Q: The target is a DUF2190 family protein from a Bacteroidota bacterium.

Target sequence: MAGVSNYEPYASNAEGLTQVLIDLKDTMAGKTVYAVAGFGALAFENVTQGAALYSRSSDGKVGLARAAGTLDEATVVGFAQTAKNTGEEVRVLTVGVLATSGLDAGDPFYLATGYGGITSTPPSTAGQYLVRVGEASTTANLIIQLEPPILLS

Starting minibinder: QLSEYKELDLEKLREKNGVELYEAMLTFSNGKTLKFYIIVDNRPEGFSISAYLDDISEDEMIEIFEQIAQ

Computed backbone of the complex, before any changes:
Amino acid sequence: MAGVSNYEPYASNAEGLTQVLIDLKDTMAGKTVYAVAGFGALAFENVTQGAALYSRSSDGKVGLARAAGTLDEATVVGFAQTAKNTGEEVRVLTVGVLATSGLDAGDPFYLATGYGGITSTPPSTAGQYLVRVGEASTTANLIIQLEPPILLS
Amino acid sequence: QLSEYKELDLEKLREKNGVELYEAMLTFSNGKTLKFYIIVDNRPEGFSISAYLDDISEDEMIEIFEQIAQ
């Protein structure tokens, strides 16, 4: 039950994270608190903050995702937490809320056909992928909900 | 039992353009602690609170904070 690093008071990372969120929500007087999690990966190209990323199957490095590309390019693994250049380690945000700007509040968001973008107007062209990535809770916050690509016909 | 927290201590590290960065220390009833970071986003675009529960360095959290608060 105990003796494991970082999350030792909880039975597993998932159970531990849930209990911390409950305790934190109580402490914050009922305001919603989003748990944010991610992982580090080397960038094979320059990435901007908030860019949608895919993992290149040849080496596991990350780059800009797009819906008008290959299945790999359409398989979003997360978002760039900060801007990084080629060869740098970027934190790939996978769970929680992406802080950004210019969203359509209340709308679902999808991977754009251009590199690294998201859009509230989903692709509709045969041969492209429909990839839901989340929902805007405000004009500045995307609640991350990564779905697998669906090939449009 | 061991999962119940005993107290939460917050220290503000940075504040800029309506965004705040806190270091949080959560102490559980068994005496174990969890250090993590909180960003409170009070920008006019919308309010949010994000808890970064990963093993993230303070320097990396400051970088994340600066990207949000710019």

A: All structures and binding outcomes here are computed predictions, not measurements.

Q: Would Glu4Asp leave the binder binding any differently?

A: No, essentially no differently, as predicted. Neither acid makes steady target contact from this loop. Three hydrogen bonds disappear elsewhere at no apparent cost, and the starting sequence remains the working design.

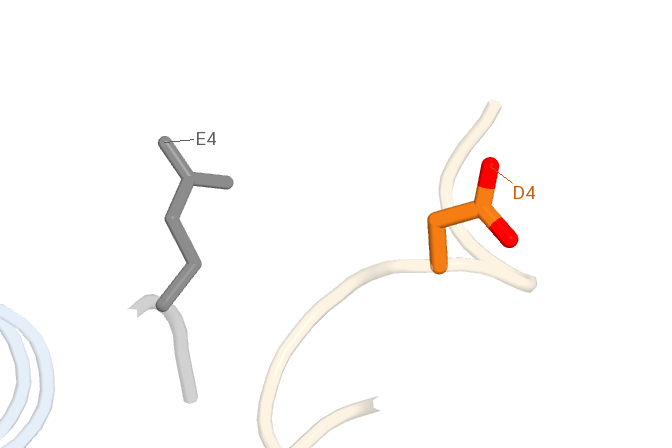
Glu4Asp, with no target residue near enough to draw; close-ups show the old side chain gray, the new orange and target residues blue. Each close-up shows one of several predicted models, with close polar atoms joined by dashes; only those that persist from model to model count as bonds in the text.

Q: Does Ile64Lys improve or worsen binding?

A: It greatly worsens predicted binding and is dropped. Ile64, in the binder's helix, packs against target Gln81 and Thr82, whereas the mutant has no reliable bound arrangement. Lysine probably puts a charge where a nonpolar group fits better.

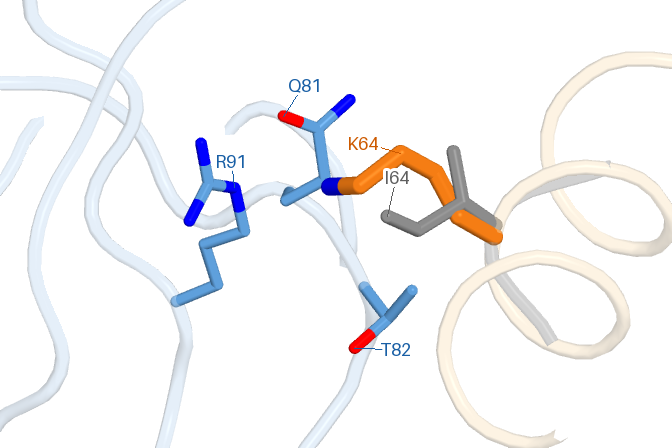
Ile64Lys with target Gln81, Thr82 and Arg91.

Q: Is Lys32His deleterious to binding?

A: No, it is predicted to be neutral, so the working design stands. On the binder's third strand, Lys32 forms a salt bridge with target Glu8, while histidine has no lasting partner. That bridge seems dispensable.

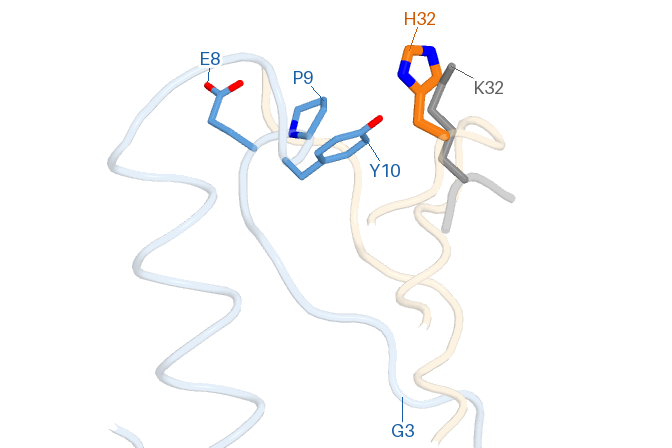
Lys32His with target Glu8, Pro9 and Tyr10.

Q: What happens when the binder carries Ile49Tyr and Tyr52His?

A: Predicted binding deteriorates sharply, and neither is kept. Both lie on the binder's fourth strand. Ile49 packs against target Met28, Lys31 and Val33 and pairs its backbone with Tyr34; binder Tyr52 rests on target Val36 and hydrogen-bonds to Gln81. The mutant cannot be placed with confidence. Crowding at 49 or reduced packing at 52 could be responsible.

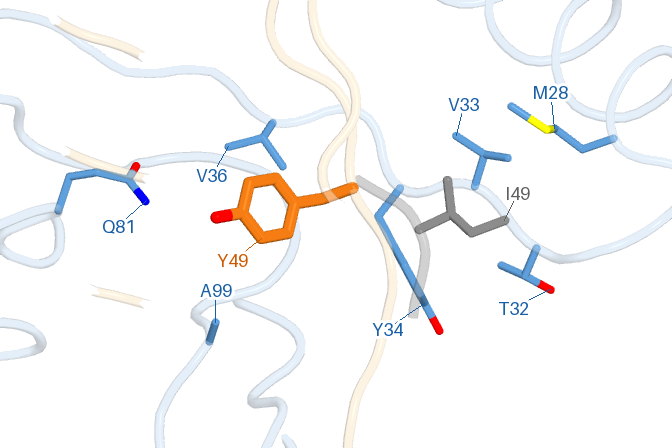
Ile49Tyr with target Met28, Val33 and Tyr34.

Q: Is it true that Ile56Met would leave binding unaffected?

A: Yes, essentially unaffected in the model, so Ile56 stays. Both nonpolar side chains lean on target Arg91 from a loop, suggesting that their exact shape matters little.

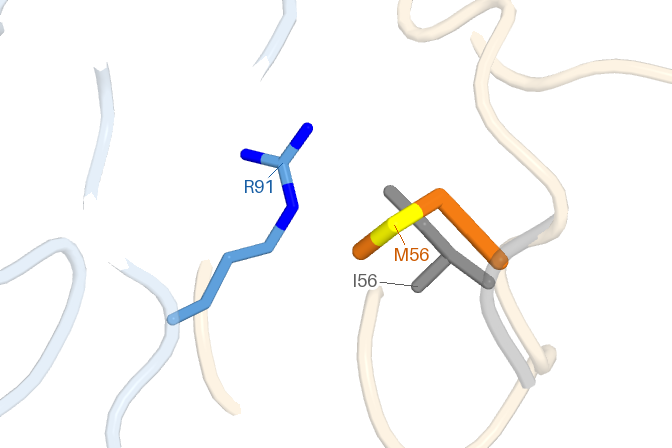
Ile56Met with target Arg91.

Q: Could Ser50Gln with Ala51Leu give the binder a tighter hold?

A: Yes, a tighter hold is predicted, and this becomes the working design. On the fourth strand, Ser50 only grazes the target, but glutamine packs against target Val36 and hydrogen-bonds to the Val97 backbone. Leu51 retains alanine's backbone bonds to target Tyr34 and Val36 and adds packing on Val33.

The binder shifts, gaining bonds to target Thr32, Thr139 and Asn141 while losing contact with Val20, Asp23 and Thr27. Larger side chains probably fill out the strand pairing, though neither replacement can be credited alone.

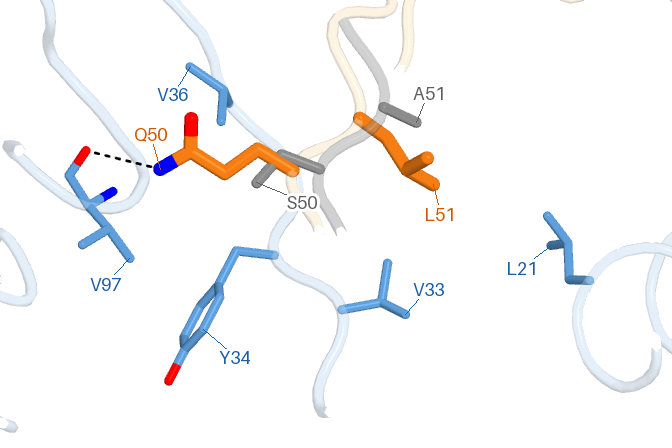
Ser50Gln and Ala51Leu with target Val33, Tyr34, Val36 and Val97.

Q: Would Asp54Asn change how the binder binds?

A: Yes, it is expected to bind far more weakly, so Asp54 stays. This loop aspartate forms a salt bridge with target Arg91, and the mutant finds no dependable placement. Asparagine is similar in size but neutral, which points to the charge.

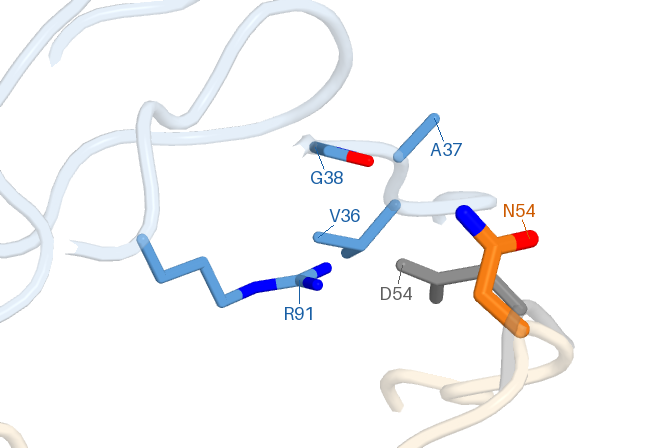
Asp54Asn with target Gly38 and Arg91.

Q: Can you tell me whether Asp9Ser with Glu45Ser improves or worsens binding?

A: Neither; the pair looks neutral in the prediction and is set aside. Asp9, on the first strand, merely brushes target Ser5 and Asn6, and serine makes no steady contact. At loop position 45, serine loses glutamate's hydrogen bond to target Thr139 but keeps the backbone bonds to Thr138 and Asn141 despite a shift. Those may matter more.

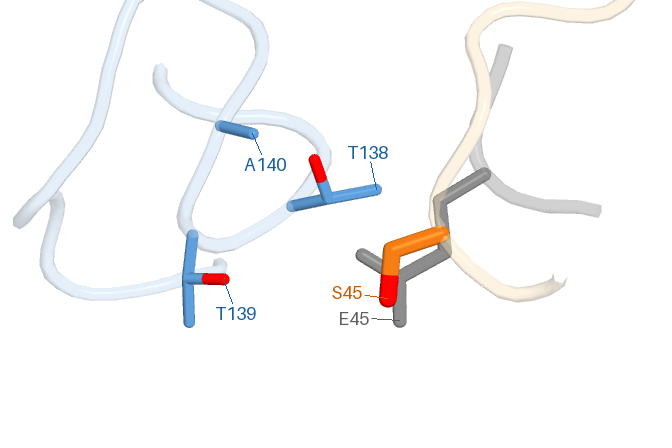
Glu45Ser with target Thr138, Thr139 and Ala140.

Q: Is Glu4Arg deleterious?

A: No, it is computed to be neutral, leaving the working design unchanged. The binder shifts and picks up packing on target Val20 and Leu24, but arginine, like glutamate, has no steady partner. Charge here seems unimportant.

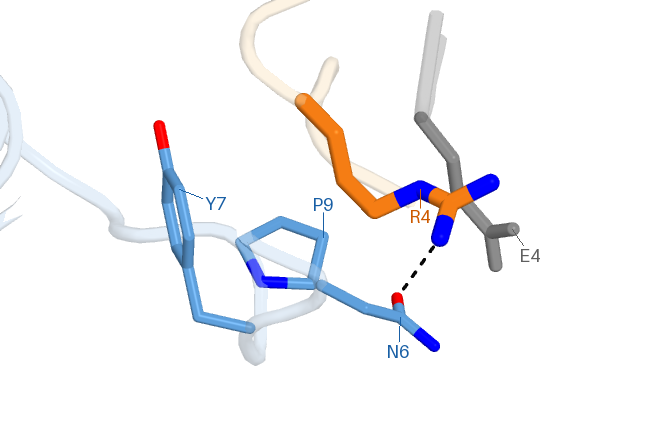
Glu4Arg with target Asn6, Tyr7 and Pro9.

Q: What happens with Tyr22Glu and Leu53Phe?

A: Binding is predicted to deteriorate severely, and both are discarded. Tyr22, on the second strand, has no steady target contact, and loop residue Leu53 only skims target Val36, yet the mutant has no convincing docked position. The contacts don't explain this; the binder's own fold may suffer.

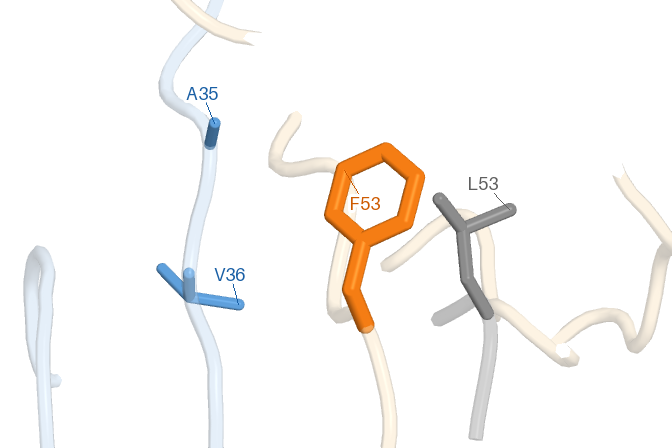
Leu53Phe with target Ala35 and Val36.

Q: Would Asn42Val leave binding unaffected?

A: No, predicted binding drops, so Asn42 stays. It lightly touches target Lys31, which valine does not. The binder shifts, gaining packing on target Leu17 and Val20 but losing Glu45's bonds to target Thr139 and Asn141. Branched valine may distort the loop carrying both residues.

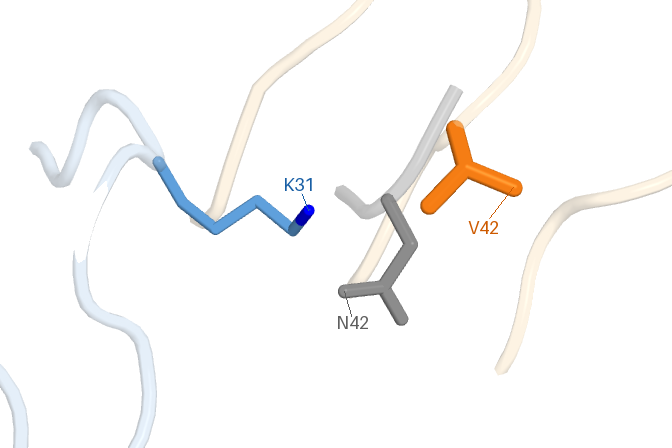
Asn42Val with target Lys31.

Q: Could Ile68Glu tighten the hold?

A: No, the modelled hold is looser, and Ile68 is retained. From the helix, isoleucine grazes target Ala99, and glutamate grazes Ala99 and Gln81. The binder moves, bringing its Glu60 against target Arg91, and again loses Glu45's bonds to target Thr139 and Asn141. An unpaired charge may be unwelcome here.

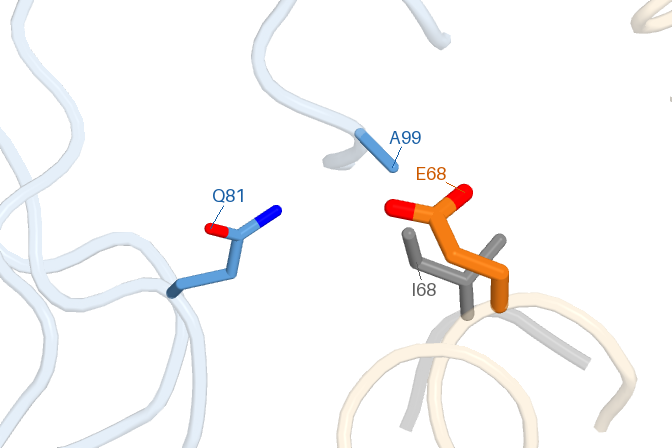
Ile68Glu with target Gln81 and Ala99.

Q: Would Ser48Ile make the binder bind any differently?

A: Yes, more strongly by prediction, making this the working design. Ser48 touches target Thr32 and hydrogen-bonds to its backbone; isoleucine instead packs against Tyr34 and Val97. Covering those hydrophobic side chains with a residue well suited to strands plausibly outweighs the lost bond and lost contacts with target Thr139 and Thr82.

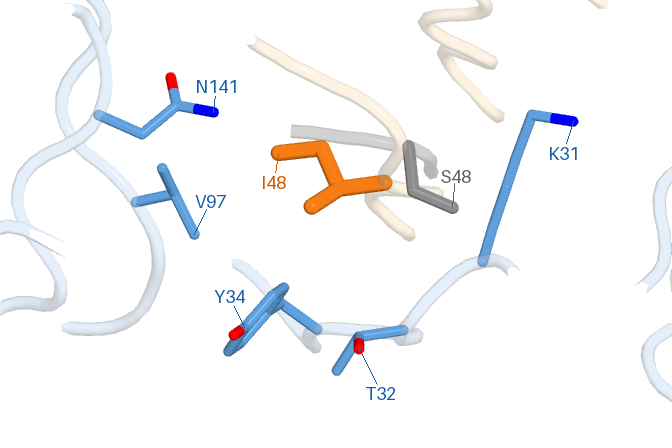
Ser48Ile with target Thr32, Tyr34 and Val97.

Q: Does Ile49Arg improve or worsen binding?

A: It worsens predicted binding and is not kept. Ile49 packs against target Lys31 and Val33, with backbone bonds to Thr32 and Tyr34. Arginine loses all of these and lies against Val36 as the binder shifts. Together with the earlier tyrosine mutant, this suggests that the site prefers a compact nonpolar residue.

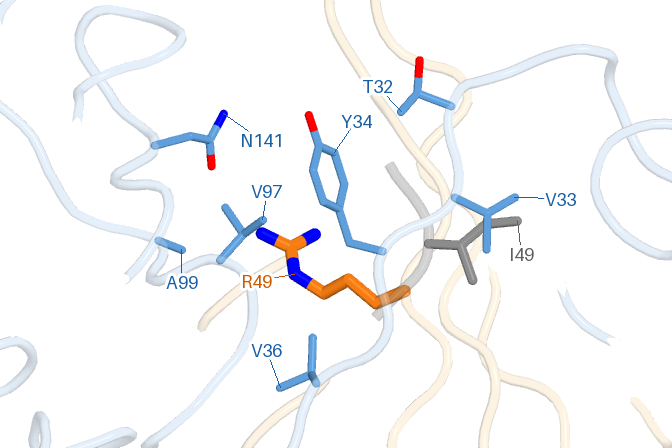
Ile49Arg with target Thr32, Val33, Tyr34 and Val36.

Q: Is Asp54Ala with Gln67Leu deleterious?

A: Yes, the pair is predicted to be deleterious and is dropped. Alanine loses aspartate's salt bridge to target Arg91 and hydrogen bond to the Gly38 backbone. In the helix, leucine still packs against target Gln49 but cannot make glutamine's bond to the Ala99 backbone. Binder Glu63 also loses its salt bridge to target Lys84. The missing charge at 54 probably contributes, though the contacts don't explain why Asp54Asn cost more.

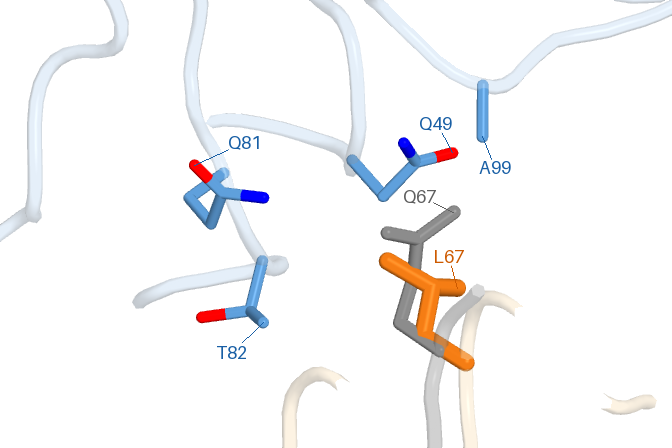
Gln67Leu with target Gln49, Thr82 and Ala99.

Q: What happens when the binder carries Gln50Gly?

A: Predicted binding falls steeply, so Gln50 stays. It packs against target Val36, and with glycine no trustworthy complex emerges. Even serine supported a complex, so glycine's flexibility probably undermines the strand as well as removing packing.

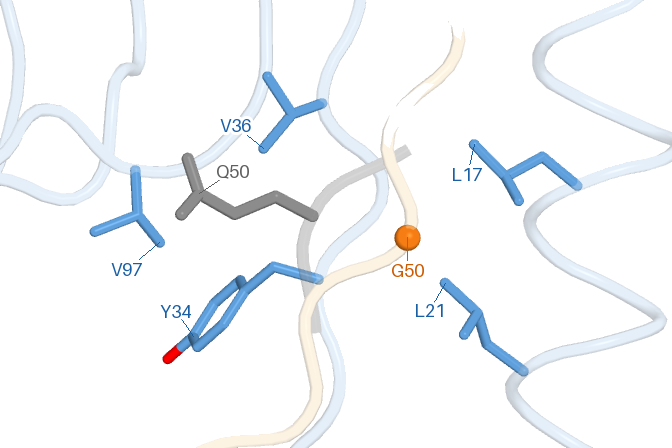
Gln50Gly with target Tyr34, Val36 and Val97.

Q: Is it true that Phe47Asn would leave binding unaffected?

A: No, predicted binding rises, and the replacement joins the working design. At the start of the fourth strand, phenylalanine packs against target Gly30 and Lys31, while asparagine only brushes them and Thr32. The binder shifts; its Gln67 regains target Thr82 and its Leu8 leaves target Val20. The contacts offer no clear cause, though a smaller polar residue may let the strand settle beside this loop.

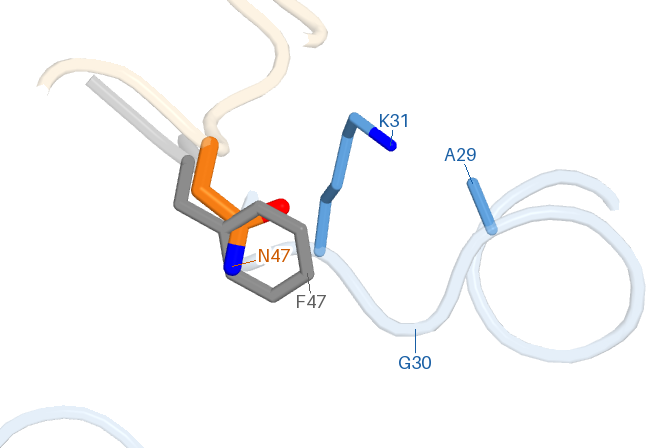
Phe47Asn with target Ala29, Gly30 and Lys31.

Q: Which design is best overall?

A: The one carrying Phe47Asn, Ser48Ile, Ser50Gln and Ala51Leu. It has a confidently modelled interface and is predicted to bind far better than the start.

Its sequence: QLSEYKELDLEKLREKNGVELYEAMLTFSNGKTLKFYIIVDNRPEGNIIQLYLDDISEDEMIEIFEQIAQ

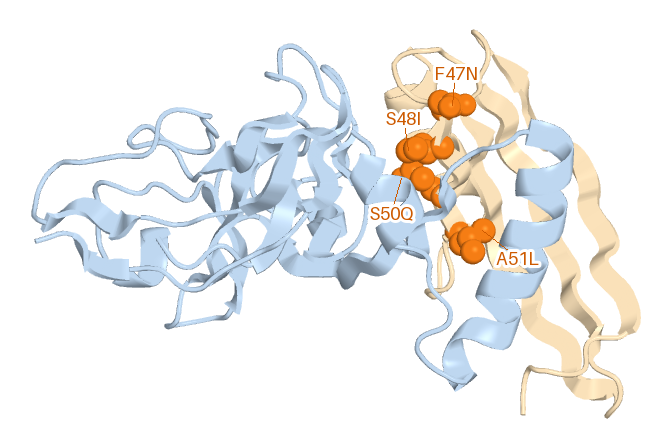
The final complex, with the target pale blue, the binder pale orange and the changed side chains as orange spheres.

Q: What does this target want from a binder?

A: The predictions favor a strand whose backbone pairs with target Thr32, Tyr34 and Val36 through binder positions 49 and 51. They favor aliphatic side chains along it: Ile48 against target Tyr34 and Val97, Ile49 against Lys31 and Val33, and Leu51 against Leu21 and Val33. Binder Gln50 and Tyr52 cover target Val36, and asparagine is preferred to phenylalanine at 47.

Around that strand, they favor a negative charge at 54 for target Arg91, nonpolar Ile64 against target Gln81, and a loop that retains Asn42 and presents position 45's backbone to target Thr138 and Asn141. Binder Glu63 and Gln67 add polar links to target Lys84 and the Ala99 backbone. Positions 4, 32 and 56 tolerate the replacements tried. The predictions disfavor arginine at 49, glycine at 50, valine at 42, lysine at 64, glutamate at 68 and neutralizing Asp54.